# Questions and Answers on a Minibinder for a HEPN Domain-Containing Protein

The target is a HEPN domain-containing protein from a Chthoniobacterales bacterium: MKGNRDAARAWLAKGESDLAAAHLCINADIALDAAWFHCQQAVEKFLKAWLVARETQFPFVHDLGKLVSLCAGSDTHFERLRPEALALTPFAVQVRYSAEFWPTGSDANLALQAAKTIQQVVKERWPVS
The starting design is a 63-residue minibinder: PSKAARYIDRRFKDPMLAPILRLLAKYLKKGLKHDPEAAEKIRNALKQLITPEELAEIERLNQ

Predicted structure:
Amino acid sequence: MKGNRDAARAWLAKGESDLAAAHLCINADIALDAAWFHCQQAVEKFLKAWLVARETQFPFVHDLGKLVSLCAGSDTHFERLRPEALALTPFAVQVRYSAEFWPTGSDANLALQAAKTIQQVVKERWPVS
Amino acid sequence: PSKAARYIDRRFKDPMLAPILRLLAKYLKKGLKHDPEAAEKIRNALKQLITPEELAEIERLNQ
Repeated sequence: MKGNRDAARAWLAKGESDLAAAHLCINADIALDAAWFHCQQAVEKFLKAWLVARETQFPFVHDLGKLVSLCAGSDTHFERLRPEALALTPFAVQVRYSAEFWPTGSDANLALQAAKTIQQVVKERWPVS
Repeated sequence: PSKAARYIDRRFKDPMLAPILRLLAKYLKKGLKHDPEAAEKIRNALKQLITPEELAEIERLNQ
């Protein structure tokens, strides 16, 4: 129980570090592809943090829709986050490897807001101890 | 705004959902043009959010 809480808090902290990096890039209007990648990484870590705190095992997945489904299995409040998690799909894999995908500031800001919404729900729904 | 974006705005009144659908439709179109694997992932994301009929209309309007 204590070890799971420490691990869960570590996942949460790593996700918040990714979110801070994204926020700085977006505010400076630079490296918007990297910013959106950090938003995707933040969300993955926030959802995993919640699953670890719930002691729910999860496979090695980067699929944010699957992570939402796993969280919703224990707390149906998470199902409403599916659109936000899936908003990050374009930059989860393909943008890092494709010169054809160039995010705008508007795109990156939508990703940032999606990540912040998920952070808020994860923290609000944090398993009490 | 694109034809798909206008359709999305008419069809979906949820202020959280519509911007996300516009984003996914935008990158679906770019993916179909430049990166079929990205397009397939984006299509699969859309399948989780909207009906097959709505997806077919978005794809038609993206042509």
Every structure and every binding result described here is computed, not measured in a laboratory.

1. If we swap the I20→L candidate in for the starting design, does the binder hold onto the target any differently? Yes, it is predicted to lose some hold. I20 sits on the binder's helix 2, where it rests against P83, E84 and A87 of the target. The model finds no placement for the leucine version that it trusts, so there are no new contacts to read. Leucine is as greasy and as large as isoleucine but shaped differently, so the likely trouble is fit. The starting design stays the best design so far.

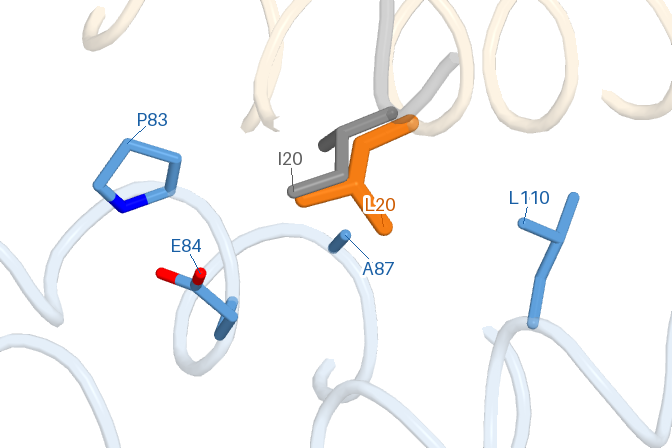
Close-up of I20→L, with the old side chain in gray, the new one in orange and target residues P83, E84, A87 and L110 in blue. These views use one predicted model apiece and draw its polar contacts as dashes; the text counts only contacts that most of the models share.

2. Would ordering L49→A give me a better binder than I have now? No, a much worse one, by prediction. L49, on the binder's helix 3, lies against R82, P83 and L86 of the target. Alanine keeps the greasy character but loses most of the bulk, and the model no longer settles on a dependable pose. The probable reason is that too little side chain is left to cover that patch. The change is dropped.

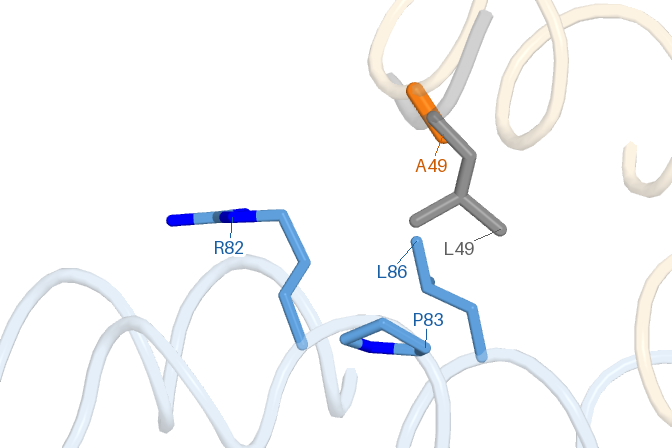
Close-up of L49→A, the variant laid onto the earlier design's pose, with target residues R82, P83 and L86.

3. We are trying to decide which designs to keep, so may I ask whether the L24→A candidate should bind the target worse than the best design so far? Yes, far worse, according to the model. L24 is on helix 2 and presses on the target's P90. Cutting it back to alanine removes most of that greasy surface, and the complex has no trustworthy predicted pose afterward. As at L49, lost bulk is the likeliest explanation. The starting design remains in place.

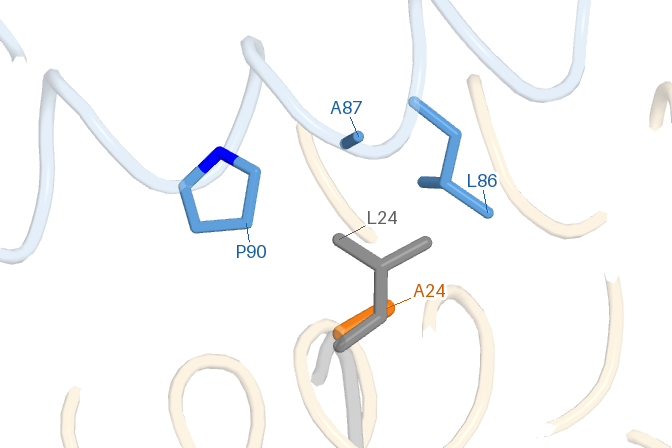
Close-up of L24→A, with target residues L86, A87 and P90.

4. If Y27→L goes in, does the binder grip the target any differently? Yes, the computed grip is weaker. Y27, on helix 2, lies against W36, P90, F91, F101 and D107 of the target and also hydrogen-bonds to D107. Leucine is greasy, but it has neither an aromatic ring nor a hydroxyl, so it cannot make that hydrogen bond. That loss probably matters, although without a reliable new pose it can't be checked. Tyrosine stays.

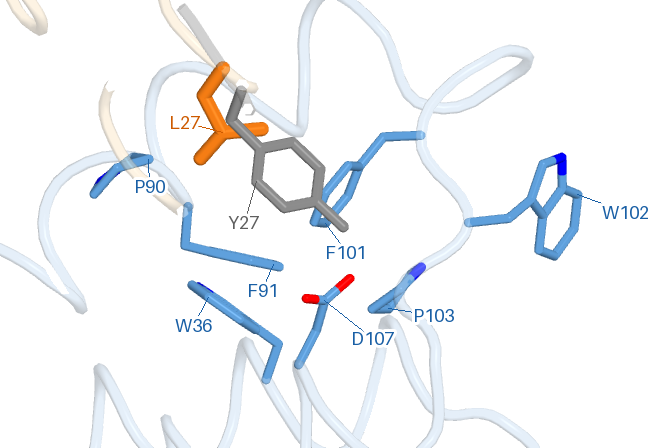
Close-up of Y27→L, with target residues W36, P90, F91, F101, W102, P103 and D107.

5. Would ordering L24→M + K41→Y give me a better binder than I have now? No, an equivalent one, as far as the prediction can tell. On helix 2, M24 only grazes the target's L86, where L24 rested on P90. On helix 3, K41 lightly touches T89 and Q94, and Y41 lightly touches P90 and Q94. Methionine is long and greasy like leucine, which may be why position 24 tolerates it better than alanine. The pair brings no gain, so it is not carried forward.

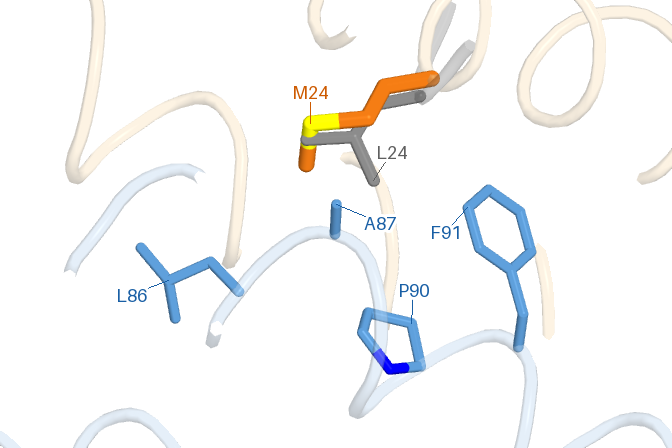
Close-up of L24→M, with target residues L86, A87, P90 and F91.

6. Should the P19→V + L23→K + K26→Y candidate bind the target worse than the best design so far? Yes, much worse, the model expects. All three positions are on helix 2. P19 touches the target's L110, L23 nestles among W36, A87, D107 and L110, and K26 forms a salt bridge with D107. The candidate puts a charge where L23 was greasy and removes the charge that pairs with D107, and either could hurt. The changes came together and the pose is unreliable, so the blame can't be divided. None is kept.

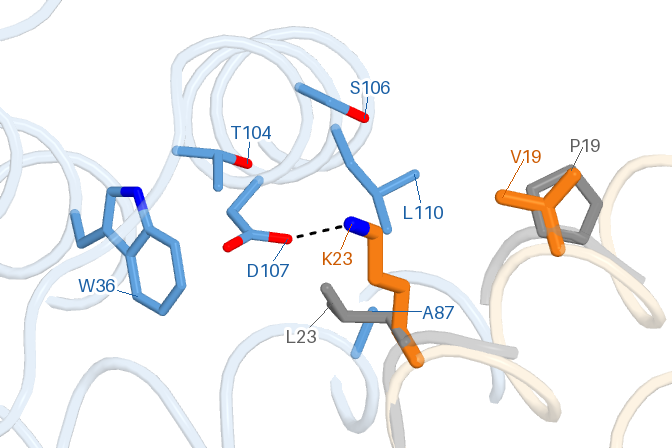
Close-up of L23→K and P19→V, with target residues W36, A87, T104, S106, D107 and L110.

7. If we swap in I42→V, does the binder hold on any differently? Yes, it is predicted to hold less well. I42 is on helix 3 and sits against P90 of the target. Valine is the same kind of side chain, just slightly smaller, yet the model loses confidence in the pose. A small gap beside P90 is a reasonable guess, but no contacts are available to confirm it. Isoleucine stays.

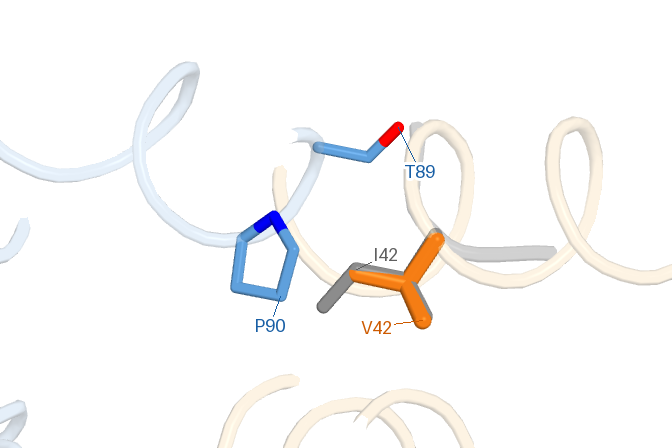
Close-up of I42→V, with target residues T89 and P90.

8. Would ordering L17→T + L23→R + L24→I give me a better binder than I have now? No, a far worse one, on the computed ranking. These are all helix 2 positions: L17 rests on P83 of the target, L23 on W36, A87, D107 and L110, and L24 on P90. Threonine and arginine bring polarity and charge to greasy contacts, which is the likely problem, while isoleucine at 24 is a gentler change. No dependable pose emerges, and the separate effects can't be told apart. The starting design is still the one to beat.

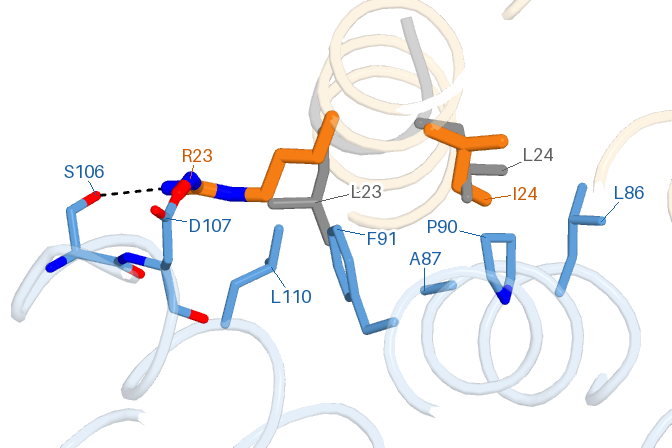
Close-up of L23→R and L24→I, with target residues L86, A87, P90, F91, S106, D107 and L110.

9. May I ask whether the P19→K + D35→L candidate should bind the target worse than the best design so far? No, it is predicted to bind better. K19, on helix 2, still lies against the target's L110, as P19 did. In the loop after that helix, D35 only brushed Q94 and S98, while L35 rests on S98. Nearby, M16 picks up L110, Q113 and A114, though Q48 and L49 lose contacts with R82. The new M16 contacts may account for the gain, but the two changes aren't separated. Both are carried forward.

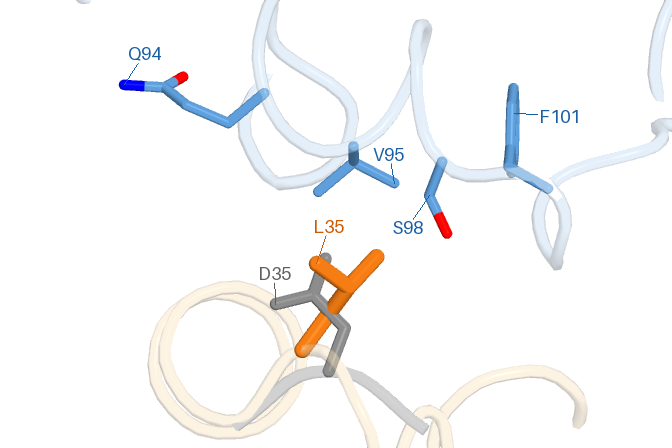
Close-up of D35→L, with target residues Q94, V95, S98 and F101.

10. If K19→Y replaces the lysine just adopted, does the binder hold onto the target any differently? Yes, it loses a great deal of hold in the model. Y19 still touches L110 and even gains hydrogen bonds to S106, to both its side chain and its backbone. Meanwhile M16 loses E84, Q113 and A114 of the target. The bulky ring may disturb its neighbor, but the contacts don't fully explain so large a drop. Lysine stays at 19.

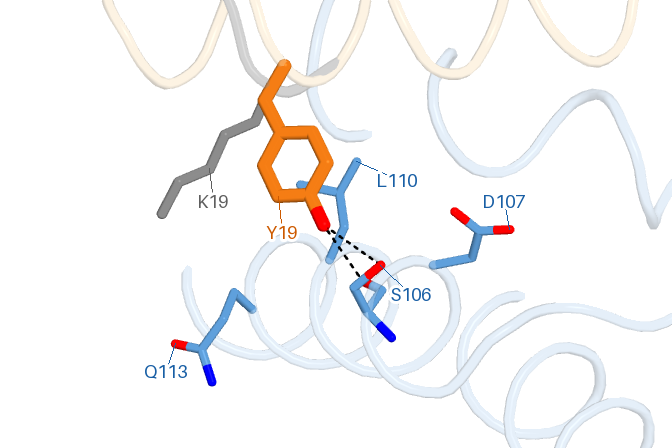
Close-up of K19→Y, with target residues S106, D107, L110 and Q113.

11. Would ordering K26→R give me a better binder than I have now? No, an equivalent one, the prediction says. K26 on helix 2 forms a salt bridge with the target's D107, and R26 forms it too. Both side chains are positively charged, which is probably why little changes. A few contacts shift elsewhere, including the loss of L35 against S98, with no clear effect. Lysine is kept.

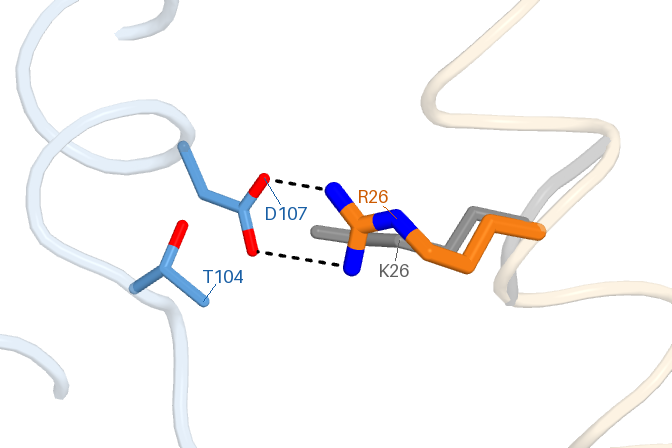
Close-up of K26→R, with target residues T104 and D107.

12. Should the I20→W candidate bind worse than the best design so far? Yes, worse, by the model's estimate. I20 now covers P83, E84, A87 and L110 of the target. W20 keeps A87 and L110 and reaches W36 and L88, but leaves P83 and E84. M16 also loses E84, L110 and Q113. Tryptophan is much larger than isoleucine, so it probably crowds this spot, and a new hydrogen bond from Y27 to the backbone of W102 doesn't make up for it. Isoleucine remains.

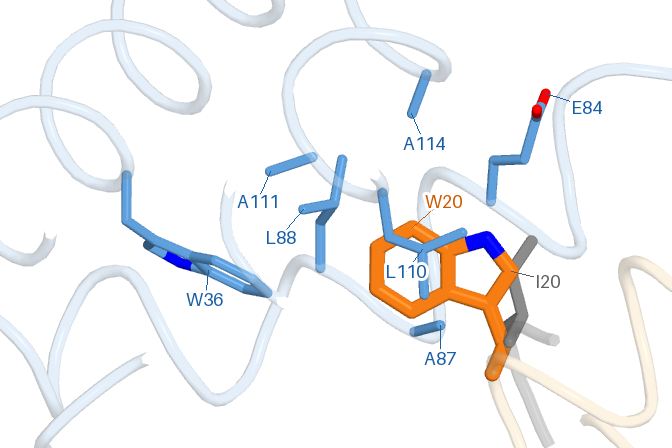
Close-up of I20→W, with target residues W36, E84, A87, L88, L110, A111 and A114.

13. If we swap in L35→P, does the binder hold onto the target any differently? Yes, it is expected to hold on better. In the loop, L35 rests on S98 of the target, while P35 rests on Q94. Next to it, the binder's own backbone at K33 and H34 now hydrogen-bonds to the target's E100. Proline is a rigid residue, so it may help hold the loop in a shape that allows those bonds. P35 joins the best design so far.

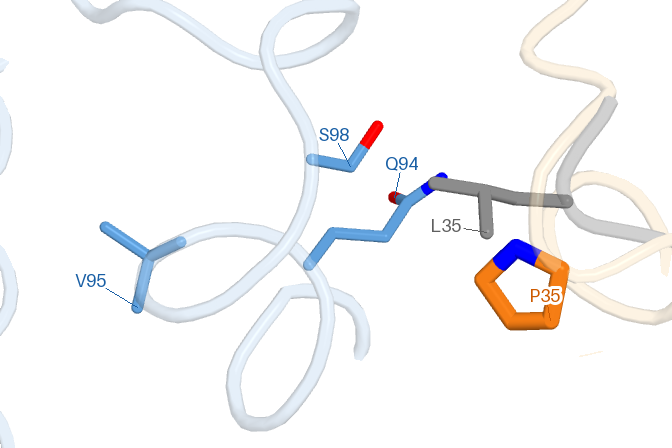
Close-up of L35→P, with target residues Q94, V95 and S98.

14. Would ordering L17→F + L23→M + K41→V give me a better binder than I have now? Yes, a better one, as computed. On helix 2, F17 stays on P83 of the target, as L17 did. M23 keeps D107 and L110, gives up W36 and F91, and gains A87 and P90. On helix 3, K41 lay on P90 and V41 lies on V93. The whole pose shifts, and Y27 regains W36 and P90. Greasy valine against greasy V93 is a sensible match, but no single change can claim the gain. All three go forward.

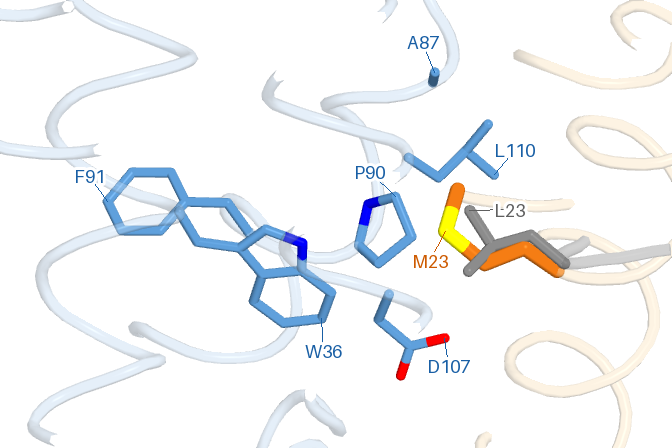
Close-up of L23→M, with target residues W36, A87, P90, F91, D107 and L110.

15. May I ask whether F17→L, which restores the earlier leucine, should bind worse than the best design so far? No, about the same, on prediction. Both F17 and L17 rest on the target's P83, and no other contact changes. Either greasy side chain seems to serve there, which suggests that phenylalanine contributed little to the previous gain. F17 stays, simply because nothing beats it.

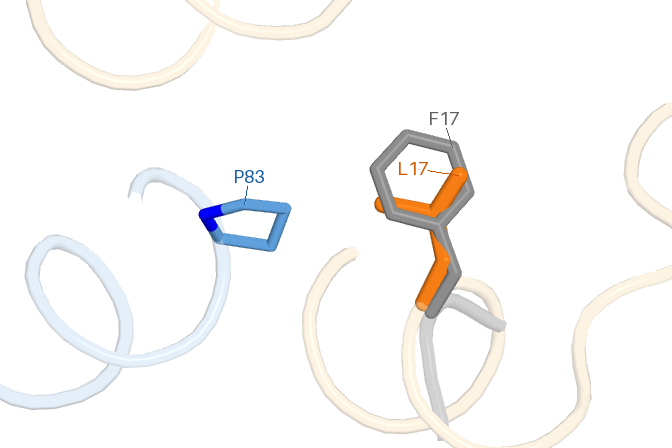
Close-up of F17→L, with target residue P83.

16. If Y27→T goes in, does the binder hold on any differently? Yes, its predicted hold is far weaker. Y27 touches W36, P90, F101 and D107 of the target and hydrogen-bonds to D107. T27 keeps only P90 and F101, and the hydrogen bond disappears. Threonine has a hydroxyl but no aromatic ring and much less reach, which fits the loss. Tyrosine is retained again.

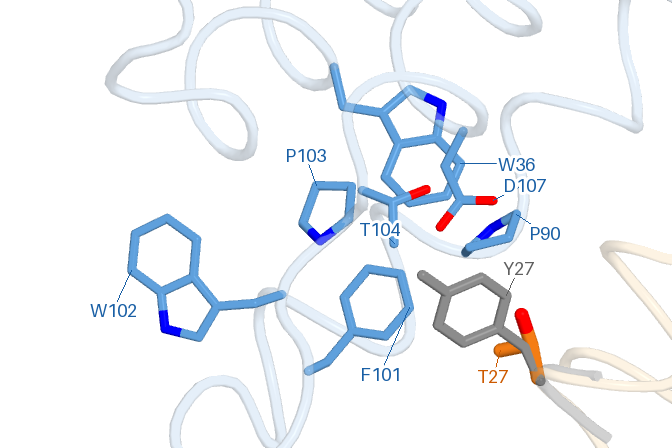
Close-up of Y27→T, with target residues W36, P90, F101, W102, P103, T104 and D107.

17. Would ordering P35→D + V41→K give me a better binder than I have now? No, a far worse one, the model indicates. In the loop, P35 rests on the target's Y97, while D35 only skims V93 and Y97. On helix 3, K41 still lies on V93, as V41 did. H34 loses E100, and M23 loses P90. Charged side chains in place of greasy ones are a likely cause, but the pair can't be untangled. P35 and V41 both stay.

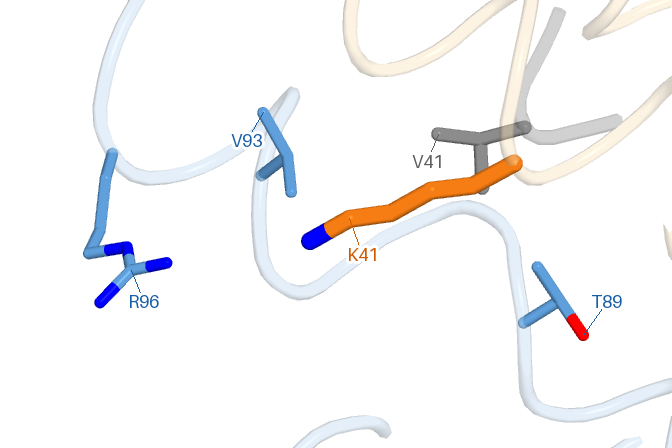
Close-up of V41→K, with target residues T89, V93 and R96.

18. Now that the surroundings have changed, should I20→L still bind worse than the best design so far? Yes, much worse, by prediction. L20 touches the same target residues as I20: P83, E84, A87 and L110. The losses are elsewhere, with M16 leaving A114, M23 leaving P90 and K30 leaving F101. The different shape of leucine may unsettle its neighbors, though the contacts explain only part of the drop. Isoleucine holds its place.

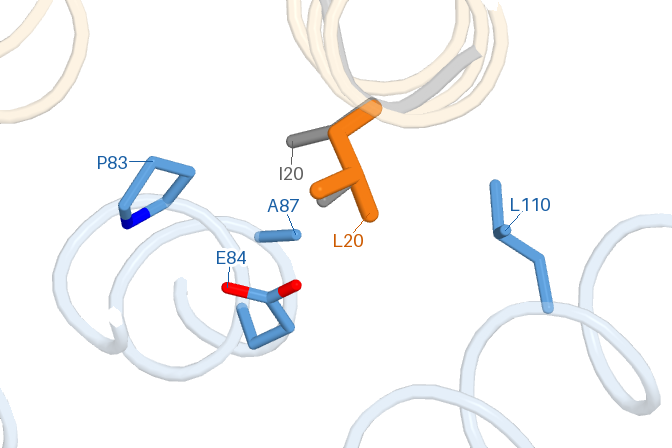
Close-up of I20→L, with target residues P83, E84, A87 and L110.

19. If we swap in G31→A, does the binder hold onto the target any differently? Yes, it is predicted to hold on better. Position 31, on helix 2, only skims F101 of the target before and after, but H34 gains a contact with Y97. Alanine favors a helix more than glycine does, so a steadier helix is a plausible reason, rather than any new contact of its own. A31 is carried forward.

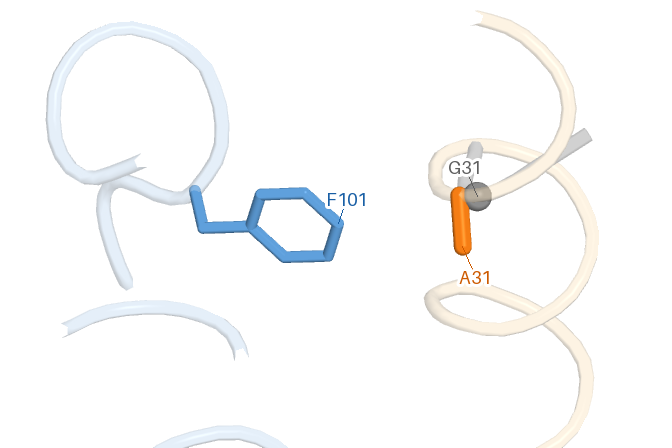
Close-up of G31→A, with target residue F101.

Where does that leave us? The last candidate is the overall best, and it is predicted to bind far better than the starting design: PSKAARYIDRRFKDPMFAKILRMLAKYLKKALKHPPEAAEVIRNALKQLITPEELAEIERLNQ

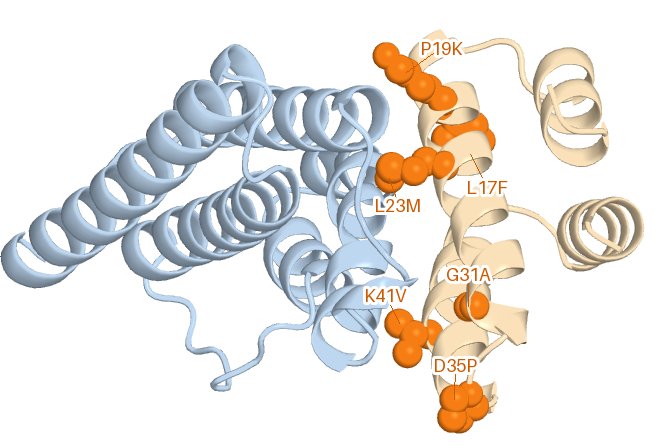
The whole final complex, with the target in pale blue, the binder in pale orange and the side chains that differ from the start as orange spheres.

So what does this target want from a binder? The predictions favor a greasy face on helix 2 that meets P83, A87, P90 and L110 of the target. Position 20 is the strictest: isoleucine outranks both leucine and tryptophan. Position 17 accepts leucine or phenylalanine, and position 24 wants more bulk than alanine. At 23, leucine and methionine appear in the better designs, while lysine and arginine appear only in poor ones, always alongside other changes.

Which polar contacts matter? The models favor a positive charge at 26, lysine or arginine, to pair with D107. They also favor tyrosine at 27, which combines an aromatic ring with a hydrogen bond to D107. Lysine at 19 looks better than tyrosine, though its advantage over proline was never tested alone.

And the rest? On helix 3, the predictions favor isoleucine at 42 and a full-sized leucine at 49, with valine at 41 a reasonable but unproven choice. Proline suits the loop at 35, and alanine suits 31. What they advise against is trimming greasy contacts, putting charge among them, or assuming that a new hydrogen bond repays a disturbed neighbor.